Shaping a nanobody against a bacterial DUF1064 protein

The target is a bacterial DUF1064 domain-containing protein, and the sequence used may cover just one domain. The binder is a nanobody, numbered sequentially along its chain rather than by an antibody scheme. All structures and outcomes here are computed, and none has been tested experimentally.

Target sequence: MSKYFNVKTELHGVTFASQKEAGRYQELLWMQRAGFVRNIELQPRYDLVVNGKKCGFYKADFRYEDAKTGNAVVEDVKNENTRTAVFALKKKLVKALYDIDIVEVY

Starting binder: QVQLVESGGGSAQPGGSLRLSCAVSGSDFSIIGLGWFRQAPGKQRELVARIESDDGSINYADSVKGRFTISRDNGWNTVYLQSNSLKPEDSAVYYCNVVAVILSRLRVKEYWGQGTQVTVSS

In silico complex, binder last:
Amino acid sequence: MSKYFNVKTELHGVTFASQKEAGRYQELLWMQRAGFVRNIELQPRYDLVVNGKKCGFYKADFRYEDAKTGNAVVEDVKNENTRTAVFALKKKLVKALYDIDIVEVY
Amino acid sequence: QVQLVESGGGSAQPGGSLRLSCAVSGSDFSIIGLGWFRQAPGKQRELVARIESDDGSINYADSVKGRFTISRDNGWNTVYLQSNSLKPEDSAVYYCNVVAVILSRLRVKEYWGQGTQVTVSS
């Protein structure tokens, strides 16, 4: 097993909630260095405002730019235990309010 | 997907040379690291040599420095290991290893070849 897949919950001075999240950050850093993504942002926040009223917020794990397309990508790292009904609702709200399709990374 | 085909293994006398090749094929990927590992019977798999694609840096195991040279064919996705001054302790199965970005998914994956046997006479 190469070094690329032995990742702790702490990486480059940042602590993540899980090894999967830290592993994804390492993948994004490698891809950024190679020029495939840029502008990696941790825990981007999207307020859920409907008819002028704040109903909550959604905080994803990562936002970055796909260097080939120029498109923004917003990701949440998931397993079966973290795909909750609240997450599913918030994902739909983010799509409706921002036209962003949250990418679930397993 | 990425496919790896190793070649160039076989038998050598002490002091001899072999050139290993690993052809990397497929679509929807870009290589970020590639190299060679080896595993002798009863031992753990160990790094022999690696090239990082981003800056071209090369790392060799101490046991092969000055004797082995890793190289690649830019744009053709082939990695080579020129193995000179071979010793009996170099006998092992040699594995090509590739770390690549899967472009359509923006995921990093690791790939291994099936291995090619190198046997140096004692």

The site centres on a target helix carrying R24, E27, W30, M31, R33 and A34, and on F36 in the loop that follows. At the start, the binder's CDR1 meets target W30, A34 and F36, while its CDR2 reaches Y4 and R33. Its CDR3 lies along the helix and also touches F36 and the target's N-terminal S2, Y4 and F5.

Each step makes one or more replacements in the binder and compares the result with the reference, the best design so far. Replacements carry forward only when they produce a new reference.

Step 1. Problem: How do R50E, E52A and D54Q together alter the way the binder recognises the target? Solution: Predicted recognition worsens. In the reference, CDR2 residue R50 grazes target Y4, E52 hydrogen-bonds to Y4, and D54 forms a salt bridge with target R33. The variant has no reliable placement on the target, and the loss cannot be assigned to any one replacement.

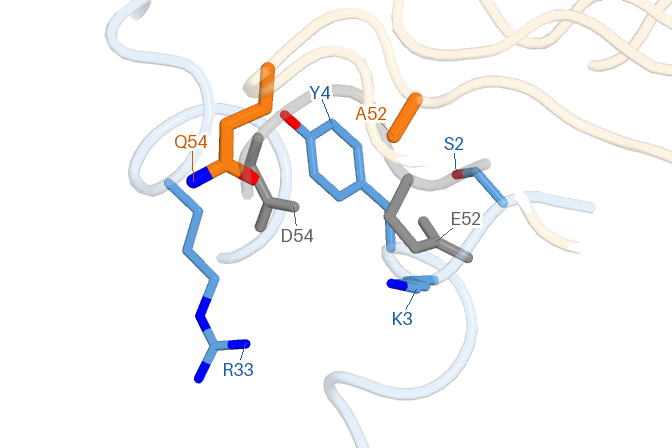
D54Q and E52A near target Y4 and R33, with old side chains gray, new ones orange and target residues blue. The close-ups each come from a single predicted structure, whose polar contacts are dashed; the text counts only contacts that most of the models share.

Step 2. Problem: Does combining I32V, E52R and V101P damage binding? Solution: It does; predicted binding suffers, and the pose becomes uncertain. The replacements span all three CDRs, altering I32 against target W30 and A34, E52 against Y4, and V101 against M31 and F36. Shortening a side chain, reversing a charge or constraining the backbone could each be responsible.

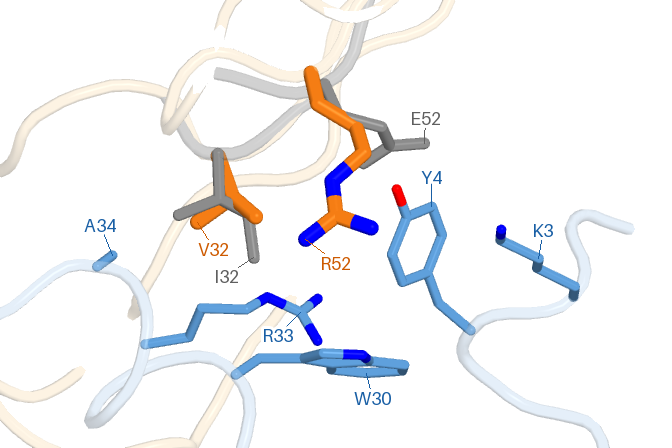
E52R and I32V laid onto the earlier design's pose, with target Y4, W30, R33 and A34.

Step 3. Problem: Would dropping L106I from the panel mean missing a better binder? Solution: No; predicted binding declines sharply, with no dependable pose. In CDR3, L106 rests on target M31 and hydrogen-bonds through its backbone to R24. Isoleucine is the same size but branches next to the backbone, which may disturb both contacts.

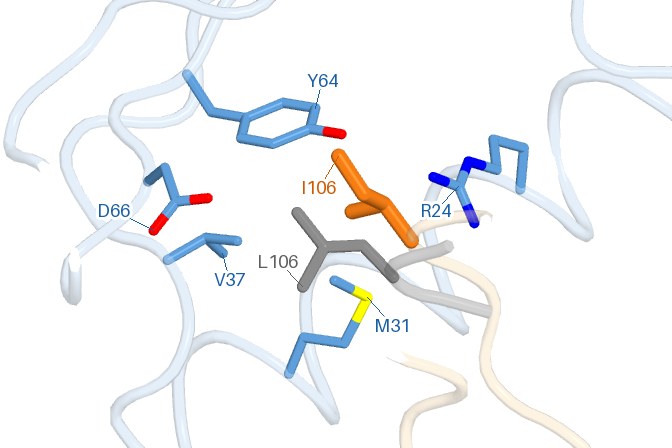
L106I with target R24, M31, V37, Y64 and D66.

Step 4. Problem: What consequence does D54Q alone have for binding? Solution: Predicted binding becomes stronger, and this design becomes the reference. Binder D54 packs against target R33 and forms a salt bridge with it, whereas Q54 keeps only the packing. The contacts do not explain the gain, though a longer, neutral side chain may be easier to bury here.

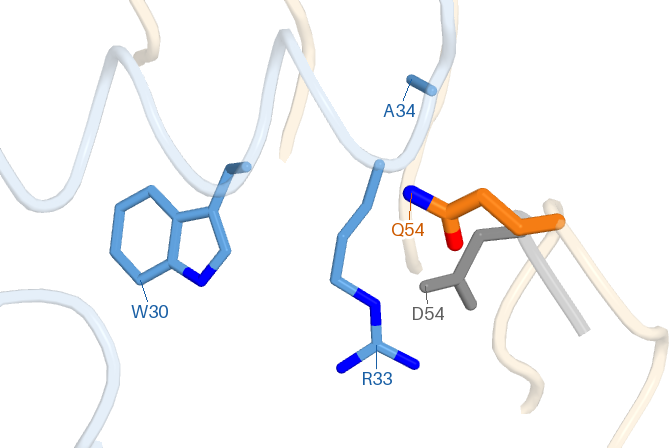
D54Q beside target W30, R33 and A34.

Step 5. Problem: With Q54 in place, can you tell whether L106I damages the interface? Solution: Yes, predicted binding again suffers badly. No credible pose emerges to preserve leucine's contacts with target R24 and M31. The same result in a second background suggests that shape matters here as well as hydrophobicity.

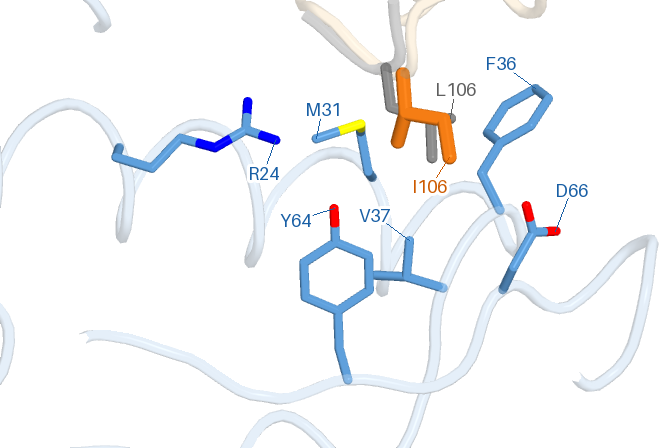
L106I with target R24, M31, F36 and V37.

Step 6. Problem: How does V108S alter recognition? Solution: Predicted recognition worsens. In CDR3, V108 packs against target F5, E27, W30 and M31. Serine adds a hydrogen bond to the E27 backbone but gives up F5 and W30. Elsewhere, binder E52 gains a salt bridge with target R33, while binder S30 leaves F36. The new polar contacts apparently cannot make up for the lost nonpolar packing.

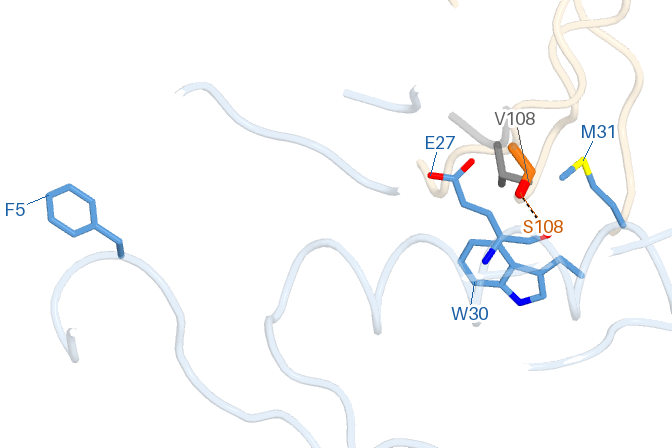
V108S among target F5, E27, W30 and M31.

Step 7. Problem: Does E52W damage binding? Solution: It does; binding is predicted to suffer. The tryptophan trades the hydrogen bond to target Y4 for packing against W30 and R33. The binder shifts, making new contacts elsewhere but taking its S30 off target F36. The large ring may fit only by displacing the rest of the interface.

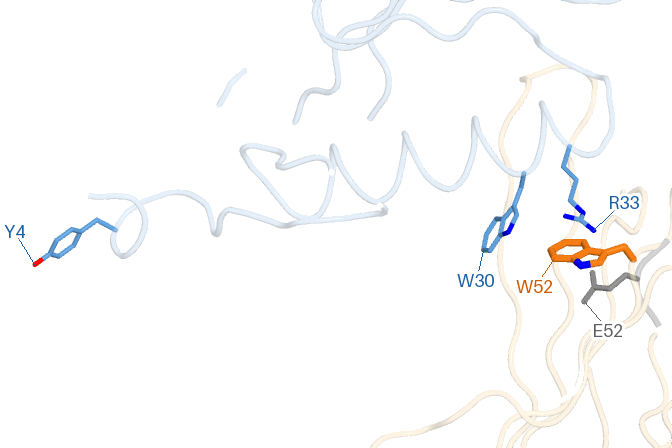
E52W with target Y4, W30 and R33.

Step 8. Problem: Would leaving out K109Y mean overlooking a better binder? Solution: No; predicted binding falls steeply, and the variant cannot be placed with confidence. In CDR3, K109 only brushes target F5, so its contacts do not account for so large an effect.

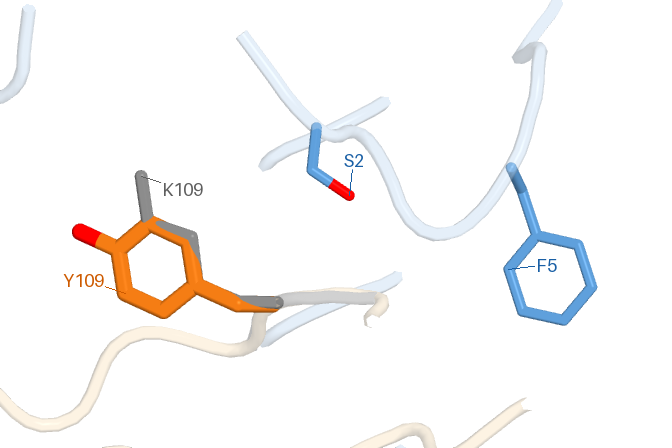
K109Y near target S2 and F5.

Step 9. Problem: What does L103F do to binding? Solution: Predicted binding becomes much weaker, with no trustworthy pose. CDR3 residue L103 lies against target F36. Phenylalanine could in principle pair with that ring, but it is larger and flatter than leucine and may not fit the space.

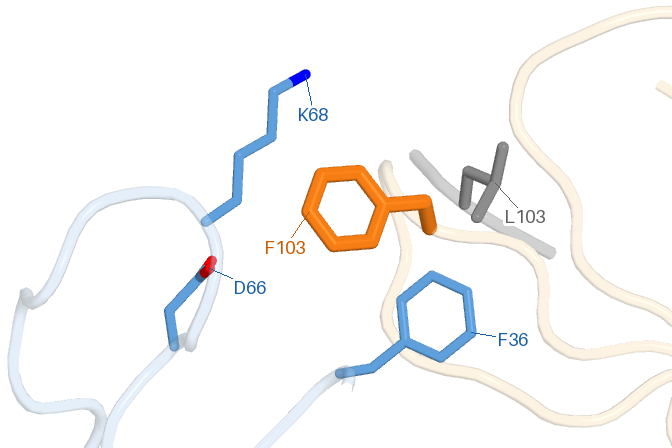
L103F with target F36, D66 and K68.

Step 10. Problem: Can you tell whether V101I damages the interface? Solution: No damage is predicted; it likely benefits binding, and the design becomes the reference. Both side chains pack against target M31 and F36, and isoleucine's extra carbon plausibly fills this nonpolar patch better. Binder Q54 also gains a hydrogen bond to the backbone of target W30.

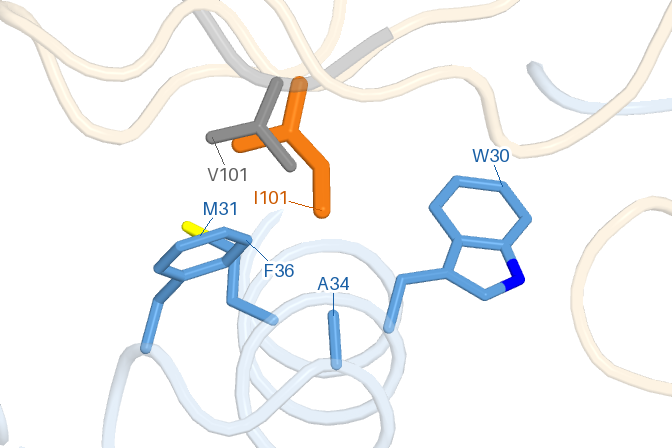
V101I with target W30, M31, A34 and F36.

Step 11. Problem: How do S30Y, I32L and E52T together alter recognition? Solution: Predicted recognition improves, and all three enter the reference. Binder Y30 covers target A34 as well as F36, which serine already touched. L32 keeps isoleucine's contact with target W30, while T52 makes no lasting contact. Binder positions 50, 52 and 99 all release target Y4, and binder R107 loses its salt bridge with E27, so those contacts seem dispensable. This step cannot divide the credit among the replacements.

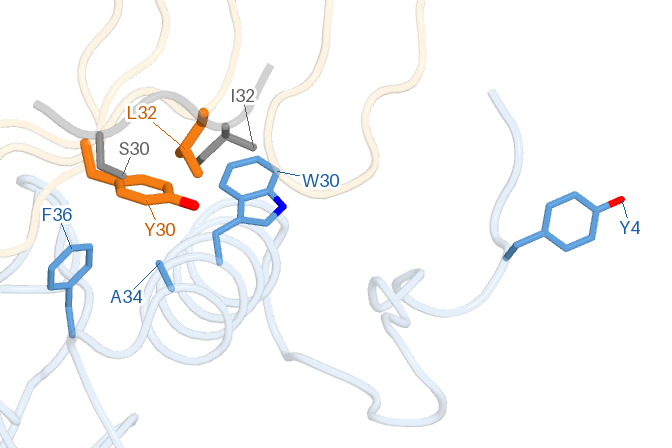
S30Y and I32L with target Y4, W30, A34 and F36.

Step 12. Problem: Does the reversal Y30S damage binding? Solution: It does; predicted binding suffers. Serine still touches target F36 but no longer reaches A34. This isolates a contribution from the tyrosine, whose broad ring probably suits the nonpolar surface where the helix ends.

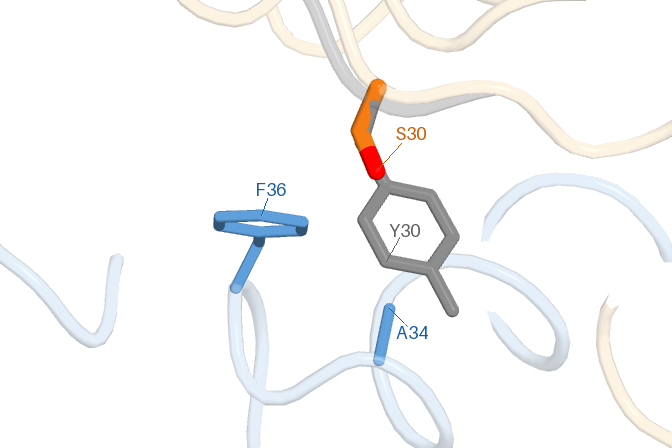
Y30S beside target A34 and F36.

Step 13. Problem: Would dropping the combination of L32P, I101L and V108T mean missing a better binder? Solution: No; predicted binding declines greatly, and the pose is unresolved. In the reference, these positions meet target W30, the M31 and F36 patch, and E27, respectively. Proline may distort CDR1, but the other replacements also alter packing residues, so the cause stays open.

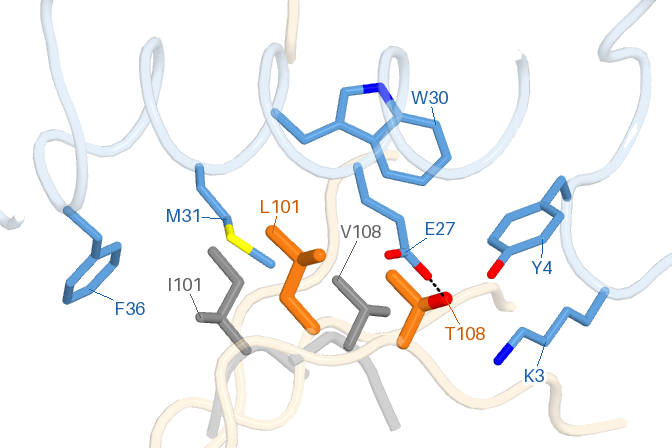
V108T and I101L with target E27, W30, M31 and F36.

Step 14. Problem: What consequence do Y30S, Q54D and S104P have together? Solution: Predicted binding becomes far weaker, with no convincing placement. The variant removes the tyrosine from target A34 and F36 and the glutamine from W30 and R33. S104 has no regular target contact, though proline could reshape CDR3. Y30S is unfavorable alone, but its share of this loss is unknown.

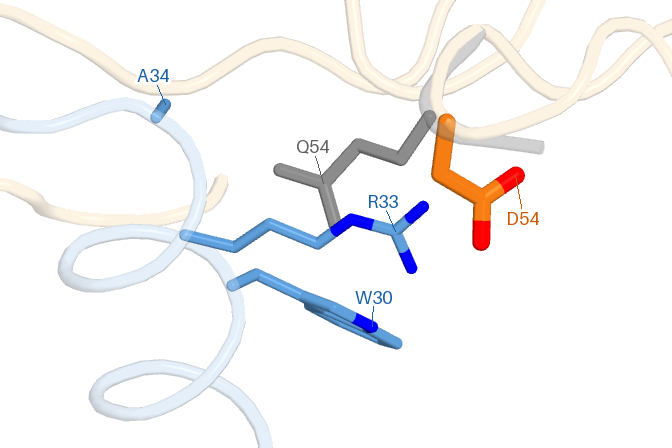
Q54D laid onto the earlier design's pose, with target W30, R33 and A34.

Step 15. Problem: Can you tell whether V108I damages the interface? Solution: Yes, binding is predicted to suffer. In this reference, valine packs only against target E27, and isoleucine adds Y4, W30 and M31. However, binder Q54 loses its backbone hydrogen bond to target R33. The extra bulk may unsettle the fit despite touching more of the target.

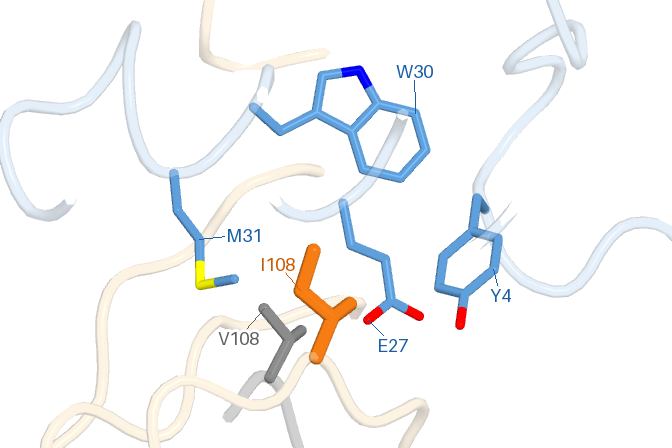
V108I among target Y4, E27, W30 and M31.

Step 16. Problem: How does Q54D alone alter recognition? Solution: Predicted recognition worsens. Binder Q54 packs against target W30 and R33, hydrogen-bonds to the W30 backbone, and uses its own backbone to bond with R33. Aspartate keeps the R33 packing and restores the salt bridge but loses the rest, while binder E110 regains contact with target S2. Glutamine's longer reach and ability to donate a hydrogen bond seem to outweigh the charge pair.

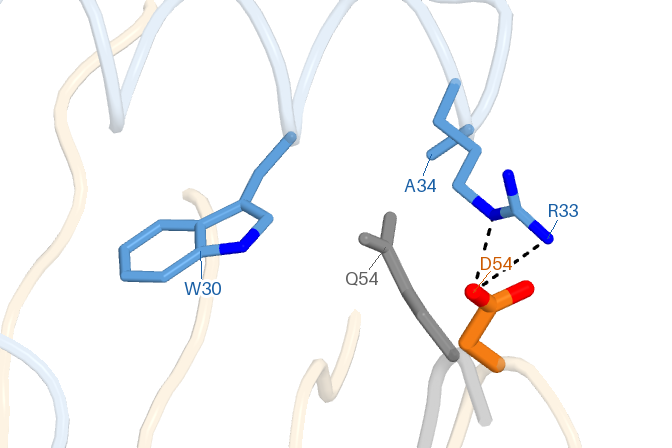
Q54D beside target W30, R33 and A34.

Step 17. Problem: Does D55W damage binding? Solution: It does; predicted binding suffers heavily. In CDR2, D55 only skims target R33, whereas tryptophan presses against W30 and R33. The binder moves, and its L106 loses contact with target V37. As at position 52, a bulky ring seems to gain local packing at the expense of the overall fit.

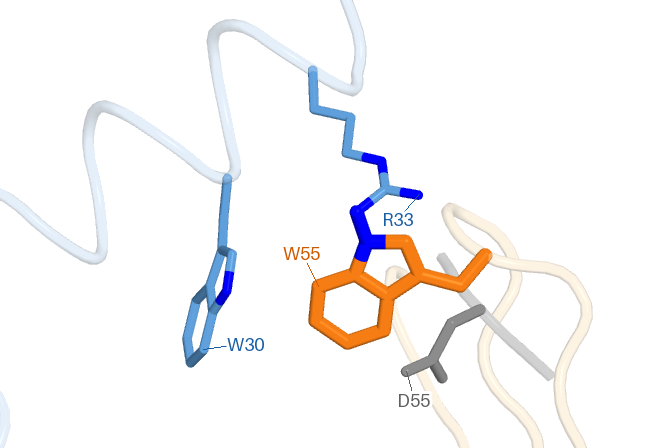
D55W with target W30 and R33.

Step 18. Problem: Would skipping I101V mean missing a better binder? Solution: No; predicted binding declines. Valine keeps target M31 but loses F36, and the pose shifts. Together with step 10, this suggests that isoleucine's extra length helps seat CDR3 across both residues.

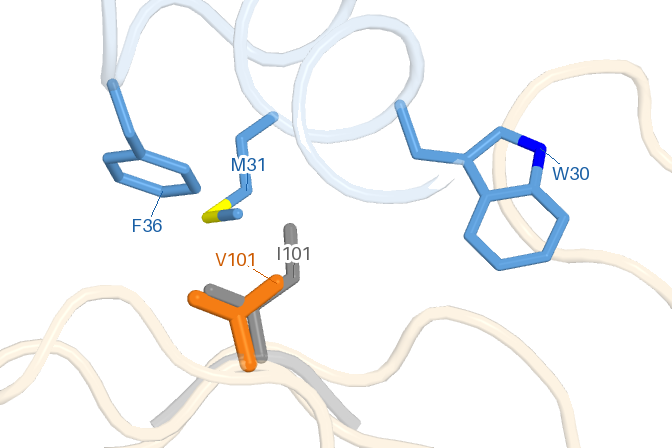
I101V with target W30, M31 and F36.

Step 19. Problem: What consequence does V108T alone have for binding? Solution: Predicted binding becomes weaker. Threonine keeps the packing against target E27, adds a hydrogen bond to it and touches W30. The contacts alone do not explain the decline. Since serine and isoleucine also fare worse, the position seems to favor both valine's size and its nonpolar character.

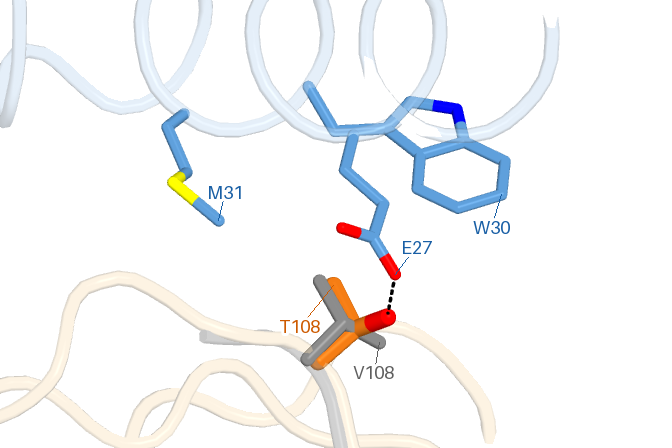
V108T with target E27, W30 and M31.

The best design overall is the reference from step 11, carrying S30Y, I32L, E52T, D54Q and V101I. It is predicted to bind far better than the starting design, and its interface is modelled with confidence.

Final binder: QVQLVESGGGSAQPGGSLRLSCAVSGSDFYILGLGWFRQAPGKQRELVARITSQDGSINYADSVKGRFTISRDNGWNTVYLQSNSLKPEDSAVYYCNVVAIILSRLRVKEYWGQGTQVTVSS

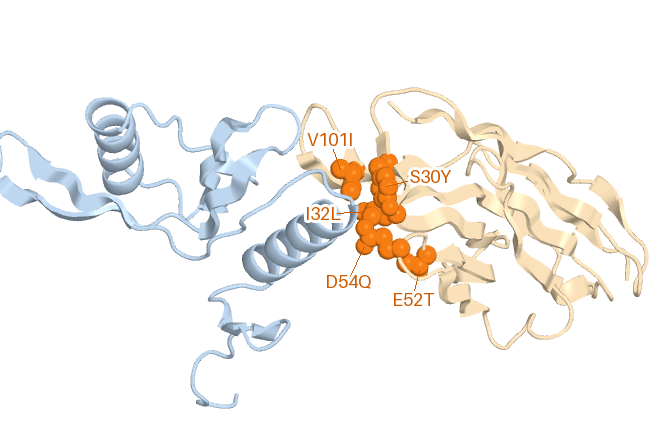
The whole final complex, with the target pale blue, the binder pale orange and side chains that differ from the start as orange spheres.

For this target, the predictions favor closely fitted nonpolar side chains along the helix and the adjoining loop. In CDR1, they favor tyrosine at position 30 to cover target A34 and F36. Binder L32 rests on target W30, although its own benefit is never isolated. In CDR2, they favor neutral glutamine at 54, which packs against target W30 and R33 and hydrogen-bonds to the helix backbone.

In CDR3, they favor isoleucine at 101 across target M31 and F36, leucine at 103 against F36, and valine at 108 against E27. They also favor leucine at 106, which packs against target M31, V37 and D66 and bonds through its backbone to R24. Binder R107 pairs with target E75 and touches V105 despite lying near the like-charged R24, but no step tests it.

The predictions argue against tryptophan at binder positions 52 and 55, phenylalanine at 103, tyrosine at 109, isoleucine at 106, and polar or larger side chains at 108. Proline appears only in unfavorable combinations, so its individual effect is unknown. An added salt bridge, hydrogen bond or packing contact often accompanies weaker predicted binding here, so judge each replacement by how the whole binder sits on the helix.